Designing a minibinder against a cupin from Actinomycetota

The target was a cupin from Actinomycetota, possibly a single domain of the protein: MTITSAEGTEAIHKAADDLPWAEMGGGNKLRLLQVNEREGLWIIENIFMAGFAVQQHRHTGPVWGYTVSGAWKYKEYDYVNRAGSFLYEPAGSIHTLTCIEDNTQVWFHMYGCNLNLDDSGNITSVSDGAGTLQAYLAMCEAQGLGVPNVIIN

The starting design was a minibinder of 71 residues: SRARRRRARALARLILFLIIRRMDLTIVNPEGLEDDGDRFEVDLVSPEGRPYRFRYSSDDDDNVELLFVRL

Predicted starting complex, target first:
Amino acid sequence: MTITSAEGTEAIHKAADDLPWAEMGGGNKLRLLQVNEREGLWIIENIFMAGFAVQQHRHTGPVWGYTVSGAWKYKEYDYVNRAGSFLYEPAGSIHTLTCIEDNTQVWFHMYGCNLNLDDSGNITSVSDGAGTLQAYLAMCEAQGLGVPNVIIN
Amino acid sequence: SRARRRRARALARLILFLIIRRMDLTIVNPEGLEDDGDRFEVDLVSPEGRPYRFRYSSDDDDNVELLFVRL
Repeated sequence: MTITSAEGTEAIHKAADDLPWAEMGGGNKLRLLQVNEREGLWIIENIFMAGFAVQQHRHTGPVWGYTVSGAWKYKEYDYVNRAGSFLYEPAGSIHTLTCIEDNTQVWFHMYGCNLNLDDSGNITSVSDGAGTLQAYLAMCEAQGLGVPNVIIN
Repeated sequence: SRARRRRARALARLILFLIIRRMDLTIVNPEGLEDDGDRFEVDLVSPEGRPYRFRYSSDDDDNVELLFVRL
């Protein structure tokens, strides 16, 4: 007798090939590991090239970051994230990502969304797990990578 | 290079149309796609009226940004 995933208690495993790296341009890449829209959860992994930057934004929920390789930082803080670095950003934090080294690889575990800000601090747009899922699926299709096996719950 | 940027722009347009198809979006400002320059930006709306934005840009160092967000 097999305990089914209908109750949501079984571990789910994804092999490296189940989640391809989609090109975002300039060598920057994205893969989406998990989305739970009801809970606002999204877990992504990025490969960044030196000079890559993300518009200033406020996180509505907490963020955990794990640096696999390379070097990147938030403009607002003096520390640099390198291989083995663990990063926790509380809900409400504001930051601007800047990548320092080519092929910097980072995991981000996030709840909520990114409220993108203009120079006056006004919210101009929202980045979230649902939109990222649709973009990732579109990139994979456009690039011939097939349908990625993202954990969706 | 100019050739690399042209290829990246073409890929960005393809990705945009795939997103439109997947989400049944309507482009609000189709003239935003006419320019061959280093960037384009279009606003879109879902059948339920939810607004979105797609942006592609590149800089002089061939750094490329592709963004799809909810407004």

All structures and binding outcomes described here were predicted by computer, and none was measured.

The first variant, Asp62Ser, greatly reduced predicted binding. Asp62, in the binder's third strand, had only grazed target Gly26, yet with serine there the binder could no longer be placed reliably on the target. So faint a contact does not explain the loss, and the starting design remained the working design.

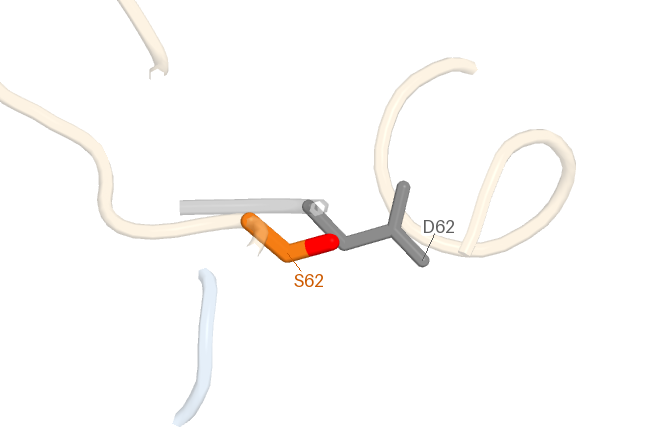
Asp62Ser is shown with the old side chain in gray and the new in orange, while target residues, blue in the close-ups, are too distant to appear here. Throughout, dashed lines are the polar contacts of just the one model drawn; the text goes by what most predictions agree on, which may be fewer bonds.

Phe68Gln also caused a large drop in predicted binding. Phe68, in the same strand, had lightly touched Gly131 and Ala135 of a target helix, and the glutamine variant had no dependable binding mode. The aromatic ring may have supported the binder's own packing in a way that a polar amide could not.

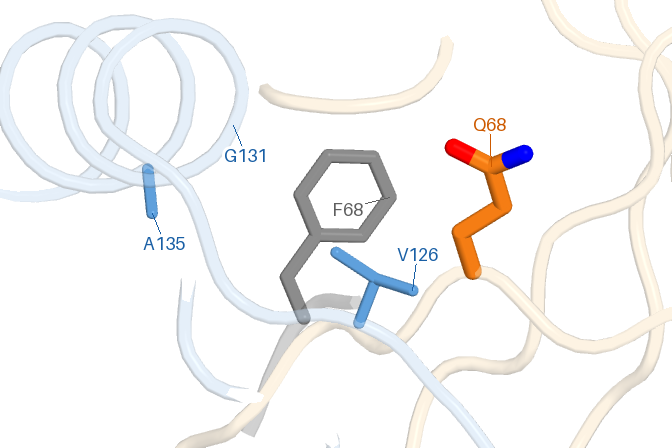
Phe68Gln is overlaid on the earlier design's pose, near target Val126, Gly131 and Ala135.

With Arg21Asp, Leu66Val and Val69Thr together, predicted binding was sharply reduced. Arg21, in the binder's helix, had formed a salt bridge with target Glu141. In the third strand, Leu66 had brushed target Met24, and Val69 had rested on target Ser125 and Val126. Aspartate would set a negative charge against the glutamate, a plausible reason that no credible complex emerged, but the three substitutions could not be judged separately.

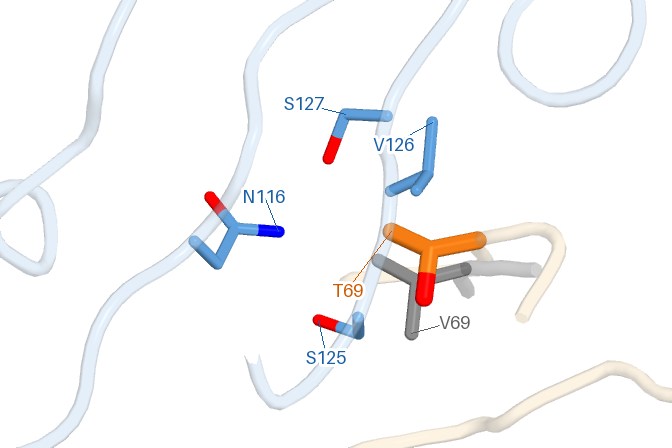
Val69Thr is shown with target Asn116, Ser125, Val126 and Ser127.

Ile15Asp on its own reduced predicted binding severely. Ile15 had packed from the binder's helix onto target Met139, a pairing of two hydrophobic side chains. Burying a carboxylate there would mean stripping away its water without supplying a partner, which probably explains why the variant found no convincing position.

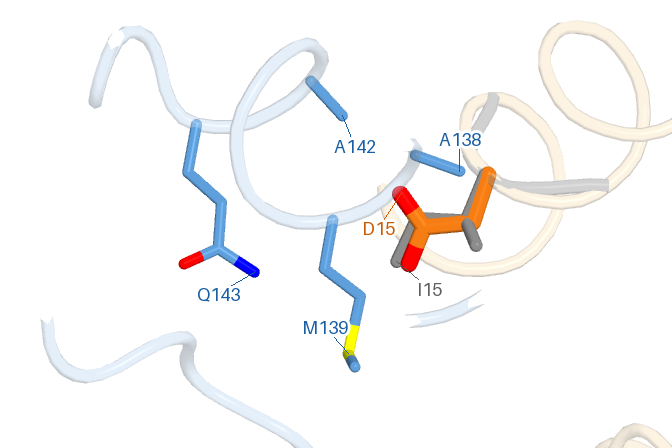
Ile15Asp is overlaid on the earlier pose, beside target Ala138, Met139, Ala142 and Gln143.

The combination of Leu11Gln, Ile19Gln and Arg21Lys left predicted binding much reduced. Along the binder's helix, Leu11 had skimmed target Ala142 and Gln143, Ile19 had lain against Ala138, and Arg21 had paired with Glu141. The variant's placement was uncertain. Lysine preserved the positive charge, so making two hydrophobic positions polar was a likely cause, though this was not isolated.

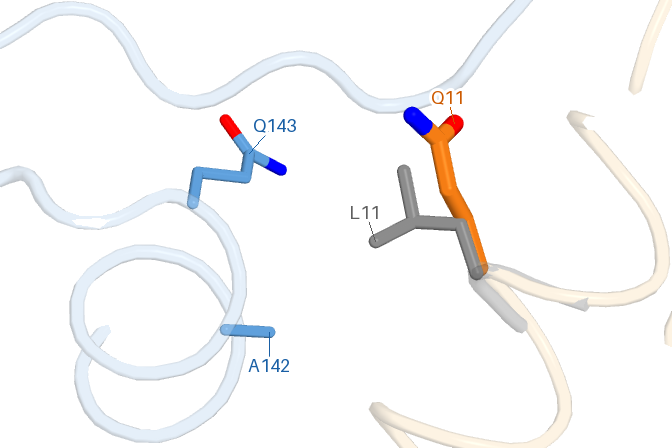
Leu11Gln is overlaid on the earlier pose, next to target Ala142 and Gln143.

Predicted binding fell steeply with Leu11Ile, Leu14Ile and Leu18Phe. Besides the light touch made by Leu11, Leu14 had packed on target Ala142, and Leu18 on Ala138, Glu141 and Ala142. All three positions stayed hydrophobic, yet no reliable complex was modelled, suggesting that shape mattered. Isoleucine branches close to the backbone and suits a helix less well than leucine, while phenylalanine needs more room. The working design was still the starting sequence.

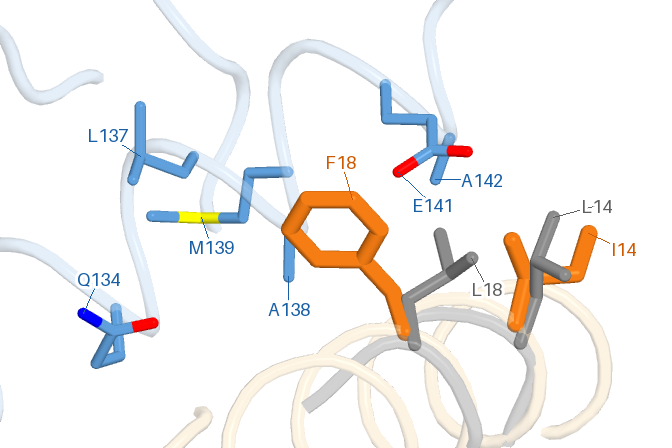
Leu18Phe and Leu14Ile are overlaid on the earlier pose, facing target residues including Ala138, Glu141 and Ala142.

Leu18Ala improved predicted binding. Where leucine had reached target Ala138, Glu141 and Ala142, alanine met only Ala138. Elsewhere, binder Leu11 now packed on Gln143 and binder Arg22 on Ala138, while Leu14 loosened its hold on Ala142. The small, helix-favoring side chain may have let the two helices settle together more comfortably, so that its neighbors fitted better. This variant became the working design.

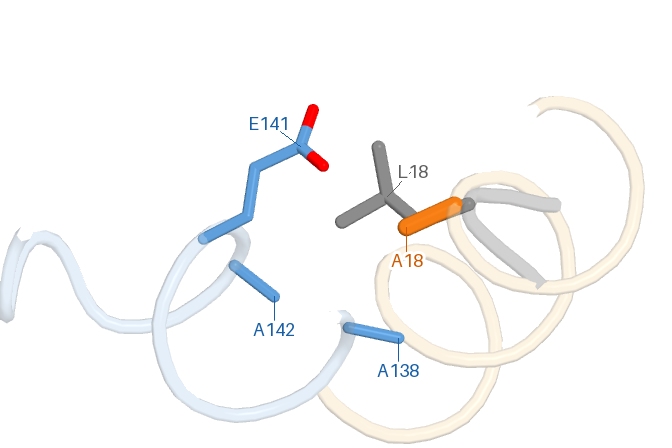
Leu18Ala is shown opposite target Ala138, Glu141 and Ala142.

Next came Ile15Arg, which greatly reduced predicted binding. The isoleucine had still been packing on target Met139, and with arginine no trustworthy arrangement was found. Since both charges had now done poorly here, the likeliest reading was that this position needed a nonpolar side chain.

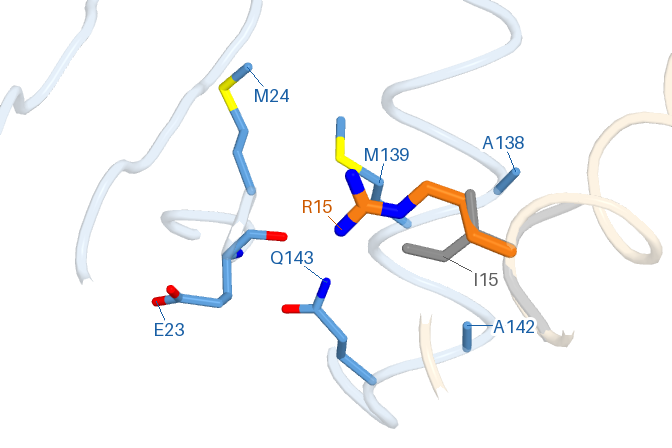
Ile15Arg is overlaid on the earlier pose, among target residues including Glu23, Met24 and Met139.

Arg21Leu reduced predicted binding, though less drastically. The salt bridge from binder Arg21 to target Glu141 disappeared, and leucine made no lasting contact in its place. Because this substitution stood alone, it gave direct support for the value of a long, positively charged side chain opposite that glutamate.

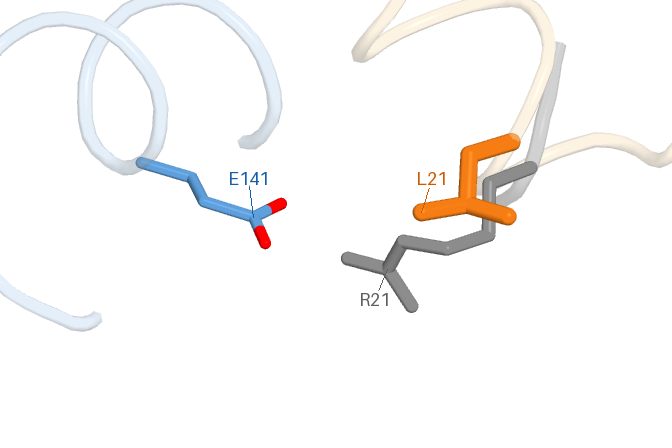
Arg21Leu is shown with target Glu141.

A large reduction in predicted binding followed Met23Tyr. Binder Met23 had packed on target Gln134, whereas the tyrosine variant could not be positioned with any certainty. Methionine is slender and flexible, and a rigid ring may have been unable to adapt to the same space.

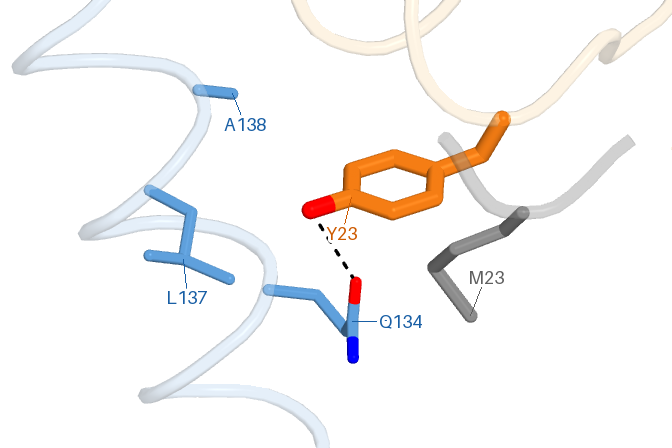
Met23Tyr is shown near target Gln134, Leu137 and Ala138.

Leu11Tyr likewise left predicted binding far lower. In the working design, Leu11 lay against target Gln143 at the end of the target helix, and replacing it left the binding mode unresolved. Together with the earlier variants containing glutamine or isoleucine here, this suggested a preference for leucine's shape and hydrophobicity, although only tyrosine was tried alone.

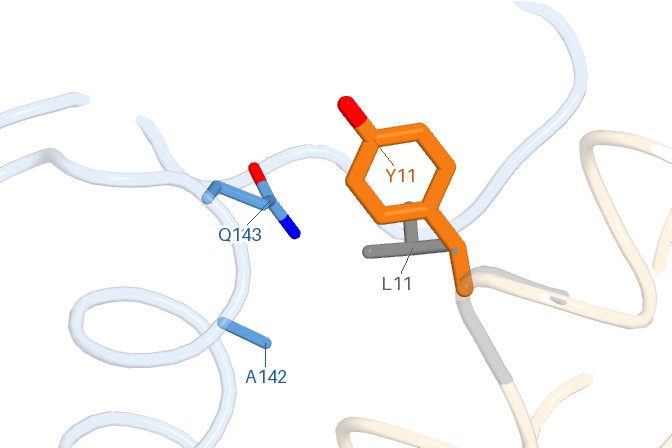
Leu11Tyr is overlaid on the earlier pose, beside target Ala142 and Gln143.

With Met23Lys, predicted binding was again heavily reduced, and no dependable complex replaced the one in which binder Met23 lay on target Gln134. Lysine is about as slender and flexible as methionine but ends in a charge. Read alongside tyrosine, it implied that the position favored a side chain both pliable and nonpolar.

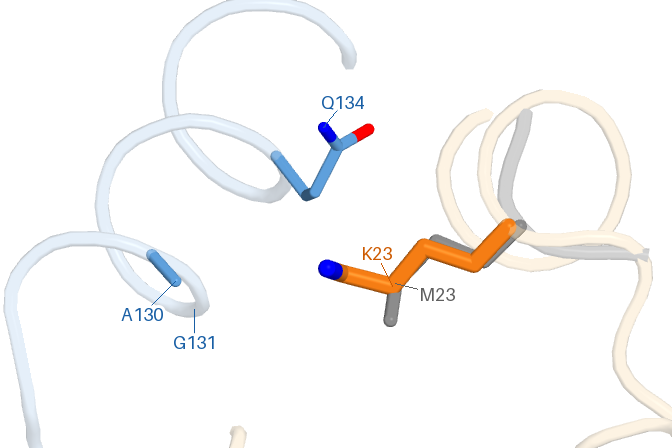
Met23Lys is overlaid on the earlier pose, near target Ala130, Gly131 and Gln134.

Ala18Phe, Arg22Phe and Val69Asn together reduced predicted binding by a wide margin. Binder Ala18 had sat on target Ala138, Arg22 had packed on Leu137 and Ala138 while forming a salt bridge with Glu141, and Val69 had covered Ser125 and Val126. The variant restored bulk at position 18, removed a charge partner and made a strand contact polar. Any of these could explain its lack of a clear binding mode.

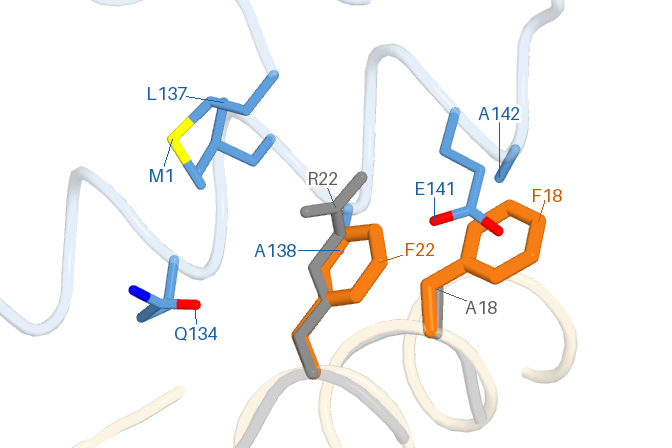
Arg22Phe and Ala18Phe are overlaid on the earlier pose, with target residues including Leu137, Ala138 and Glu141.

The variant carrying Ile15Ser, Ala18Phe and Leu66Arg showed a similarly large reduction in predicted binding. Those binder positions had touched target Met139, Ala138 and, faintly, Met24, respectively, and afterwards no reliable placement remained. Every variant with Phe18 had done badly, consistent with crowding, but each carried other changes. Here, putting polar groups near two target methionines could have been enough. The working design kept Leu18Ala as its only substitution.

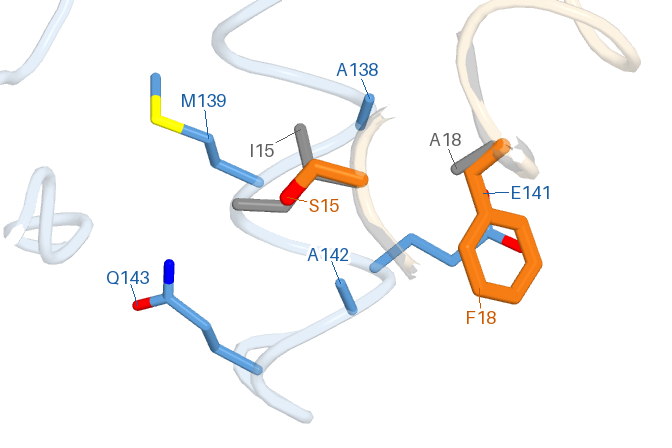
Ala18Phe and Ile15Ser are overlaid on the earlier pose, facing target residues including Ala138, Met139 and Ala142.

Asn63His improved predicted binding. Asn63, in the binder's third strand, had made no persistent contact with the target, but histidine packed on target Gly51. Glycine leaves its backbone exposed, and a flat imidazole ring can lie against such a surface, so the gain probably came from extending the interface. His63 joined Ala18 in the working design.

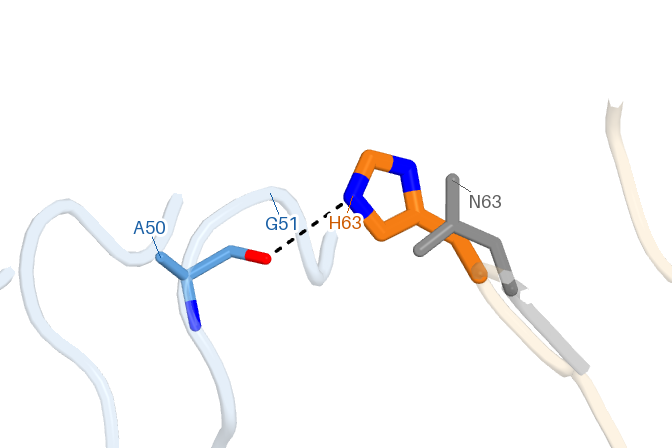
Asn63His is shown with target Ala50 and Gly51.

When Leu14Arg, Ile19Leu and Leu66Ile were made together, predicted binding improved further. Leu14 had only grazed target Ala142, whereas Arg14 formed a hydrogen bond to that residue's backbone. Carbonyl groups near the end of a helix often lack partners, making them good acceptors for arginine. Ile19 had by then been packing on target Ala135 and Ala138, and Leu19 shifted to Gln134 and Ala138. Ile66 turned a faint touch on target Met24 into firm packing, while binder Phe68 lost its packing on Gly131. No single substitution could be credited, and all three entered the working design.

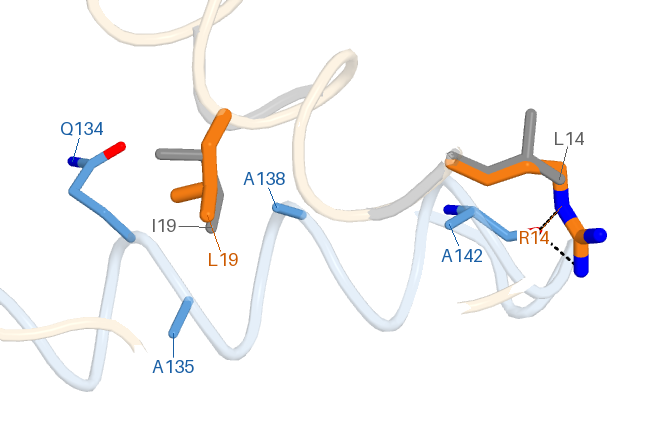
Ile19Leu and Leu14Arg are shown with target Gln134, Ala135, Ala138 and Ala142.

Ser58Ile left predicted binding essentially unchanged. Neither serine nor isoleucine at this position in the binder's second strand kept any contact with the target, so the added hydrophobic surface apparently had nothing there to pack against. The substitution was not carried forward.

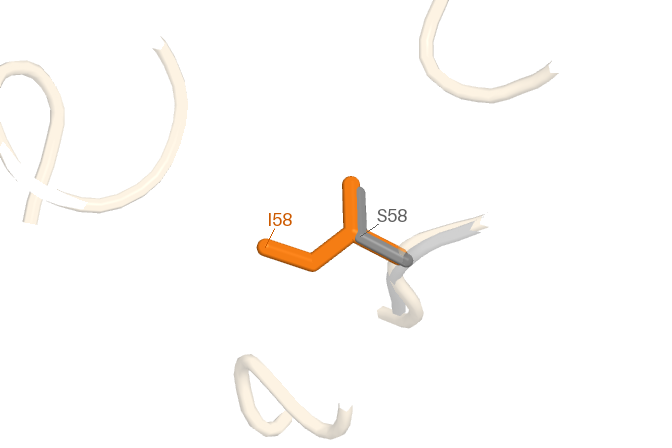
Ser58Ile is shown with no target residue near enough to be drawn.

Predicted binding also held about level with Leu67Gln. Leu67, in the binder's third strand, had no consistent contact with the target, and glutamine only brushed target Gln55. The position seemed to tolerate a polar side chain without profiting from it, and the working design retained leucine.

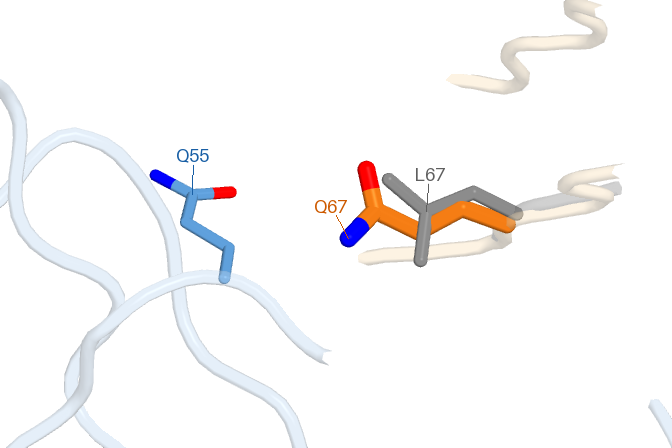
Leu67Gln is shown near target Gln55.

The best design overall therefore carried Leu14Arg, Leu18Ala, Ile19Leu, Asn63His and Leu66Ile. Its predicted binding was greatly improved over the start, and its interface was modelled with confidence: SRARRRRARALARRILFALIRRMDLTIVNPEGLEDDGDRFEVDLVSPEGRPYRFRYSSDDDDHVEILFVRL

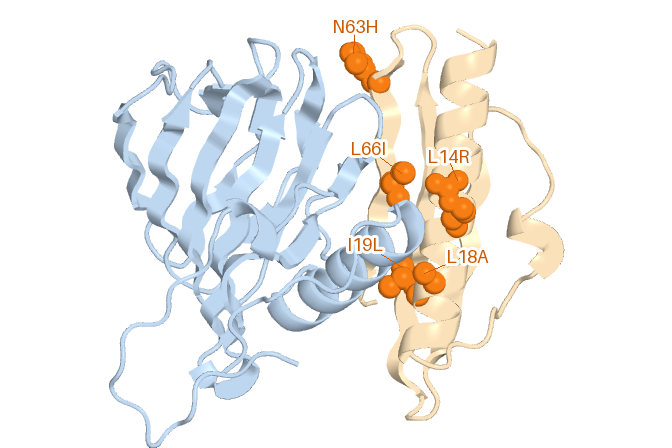
The final complex has the target in pale blue and the binder in pale orange, with side chains that differ from the start as orange spheres.

For this target, the predictions favor a binder helix fitted closely against the target helix from Gln134 to Gln143. That means a small residue at binder position 18 over Ala138, hydrophobic Ile15 on Met139, flexible and nonpolar Met23 on Gln134, and Leu11 against Gln143 and Glu23. Arginines complete this face, with Arg21 pairing with target Glu141 and Arg22 packing on Leu137 and Ala138 while hydrogen bonding to Gln134. Arg14 at the backbone of Ala142 and Leu19 on Gln134 and Ala138 were favored as part of a group that included Ile66.

Along the binder's third strand, the predictions favor histidine at position 63 against target Gly51, with aliphatic side chains placing Val64 on Gly25 and Gly26, Ile66 on Met24 and Val69 on Ser125. Binder Arg70, which was never varied, adds a backbone hydrogen bond to target Val126 and a salt bridge to Asp128. The predictions argue against a charge at position 15, tyrosine at 11, tyrosine or lysine at 23, loss of the positive charge at 21 and, less certainly, bulk at 18. They also favor keeping Asp62 and Phe68, whose replacement was costly in the model even though they made little contact with the target.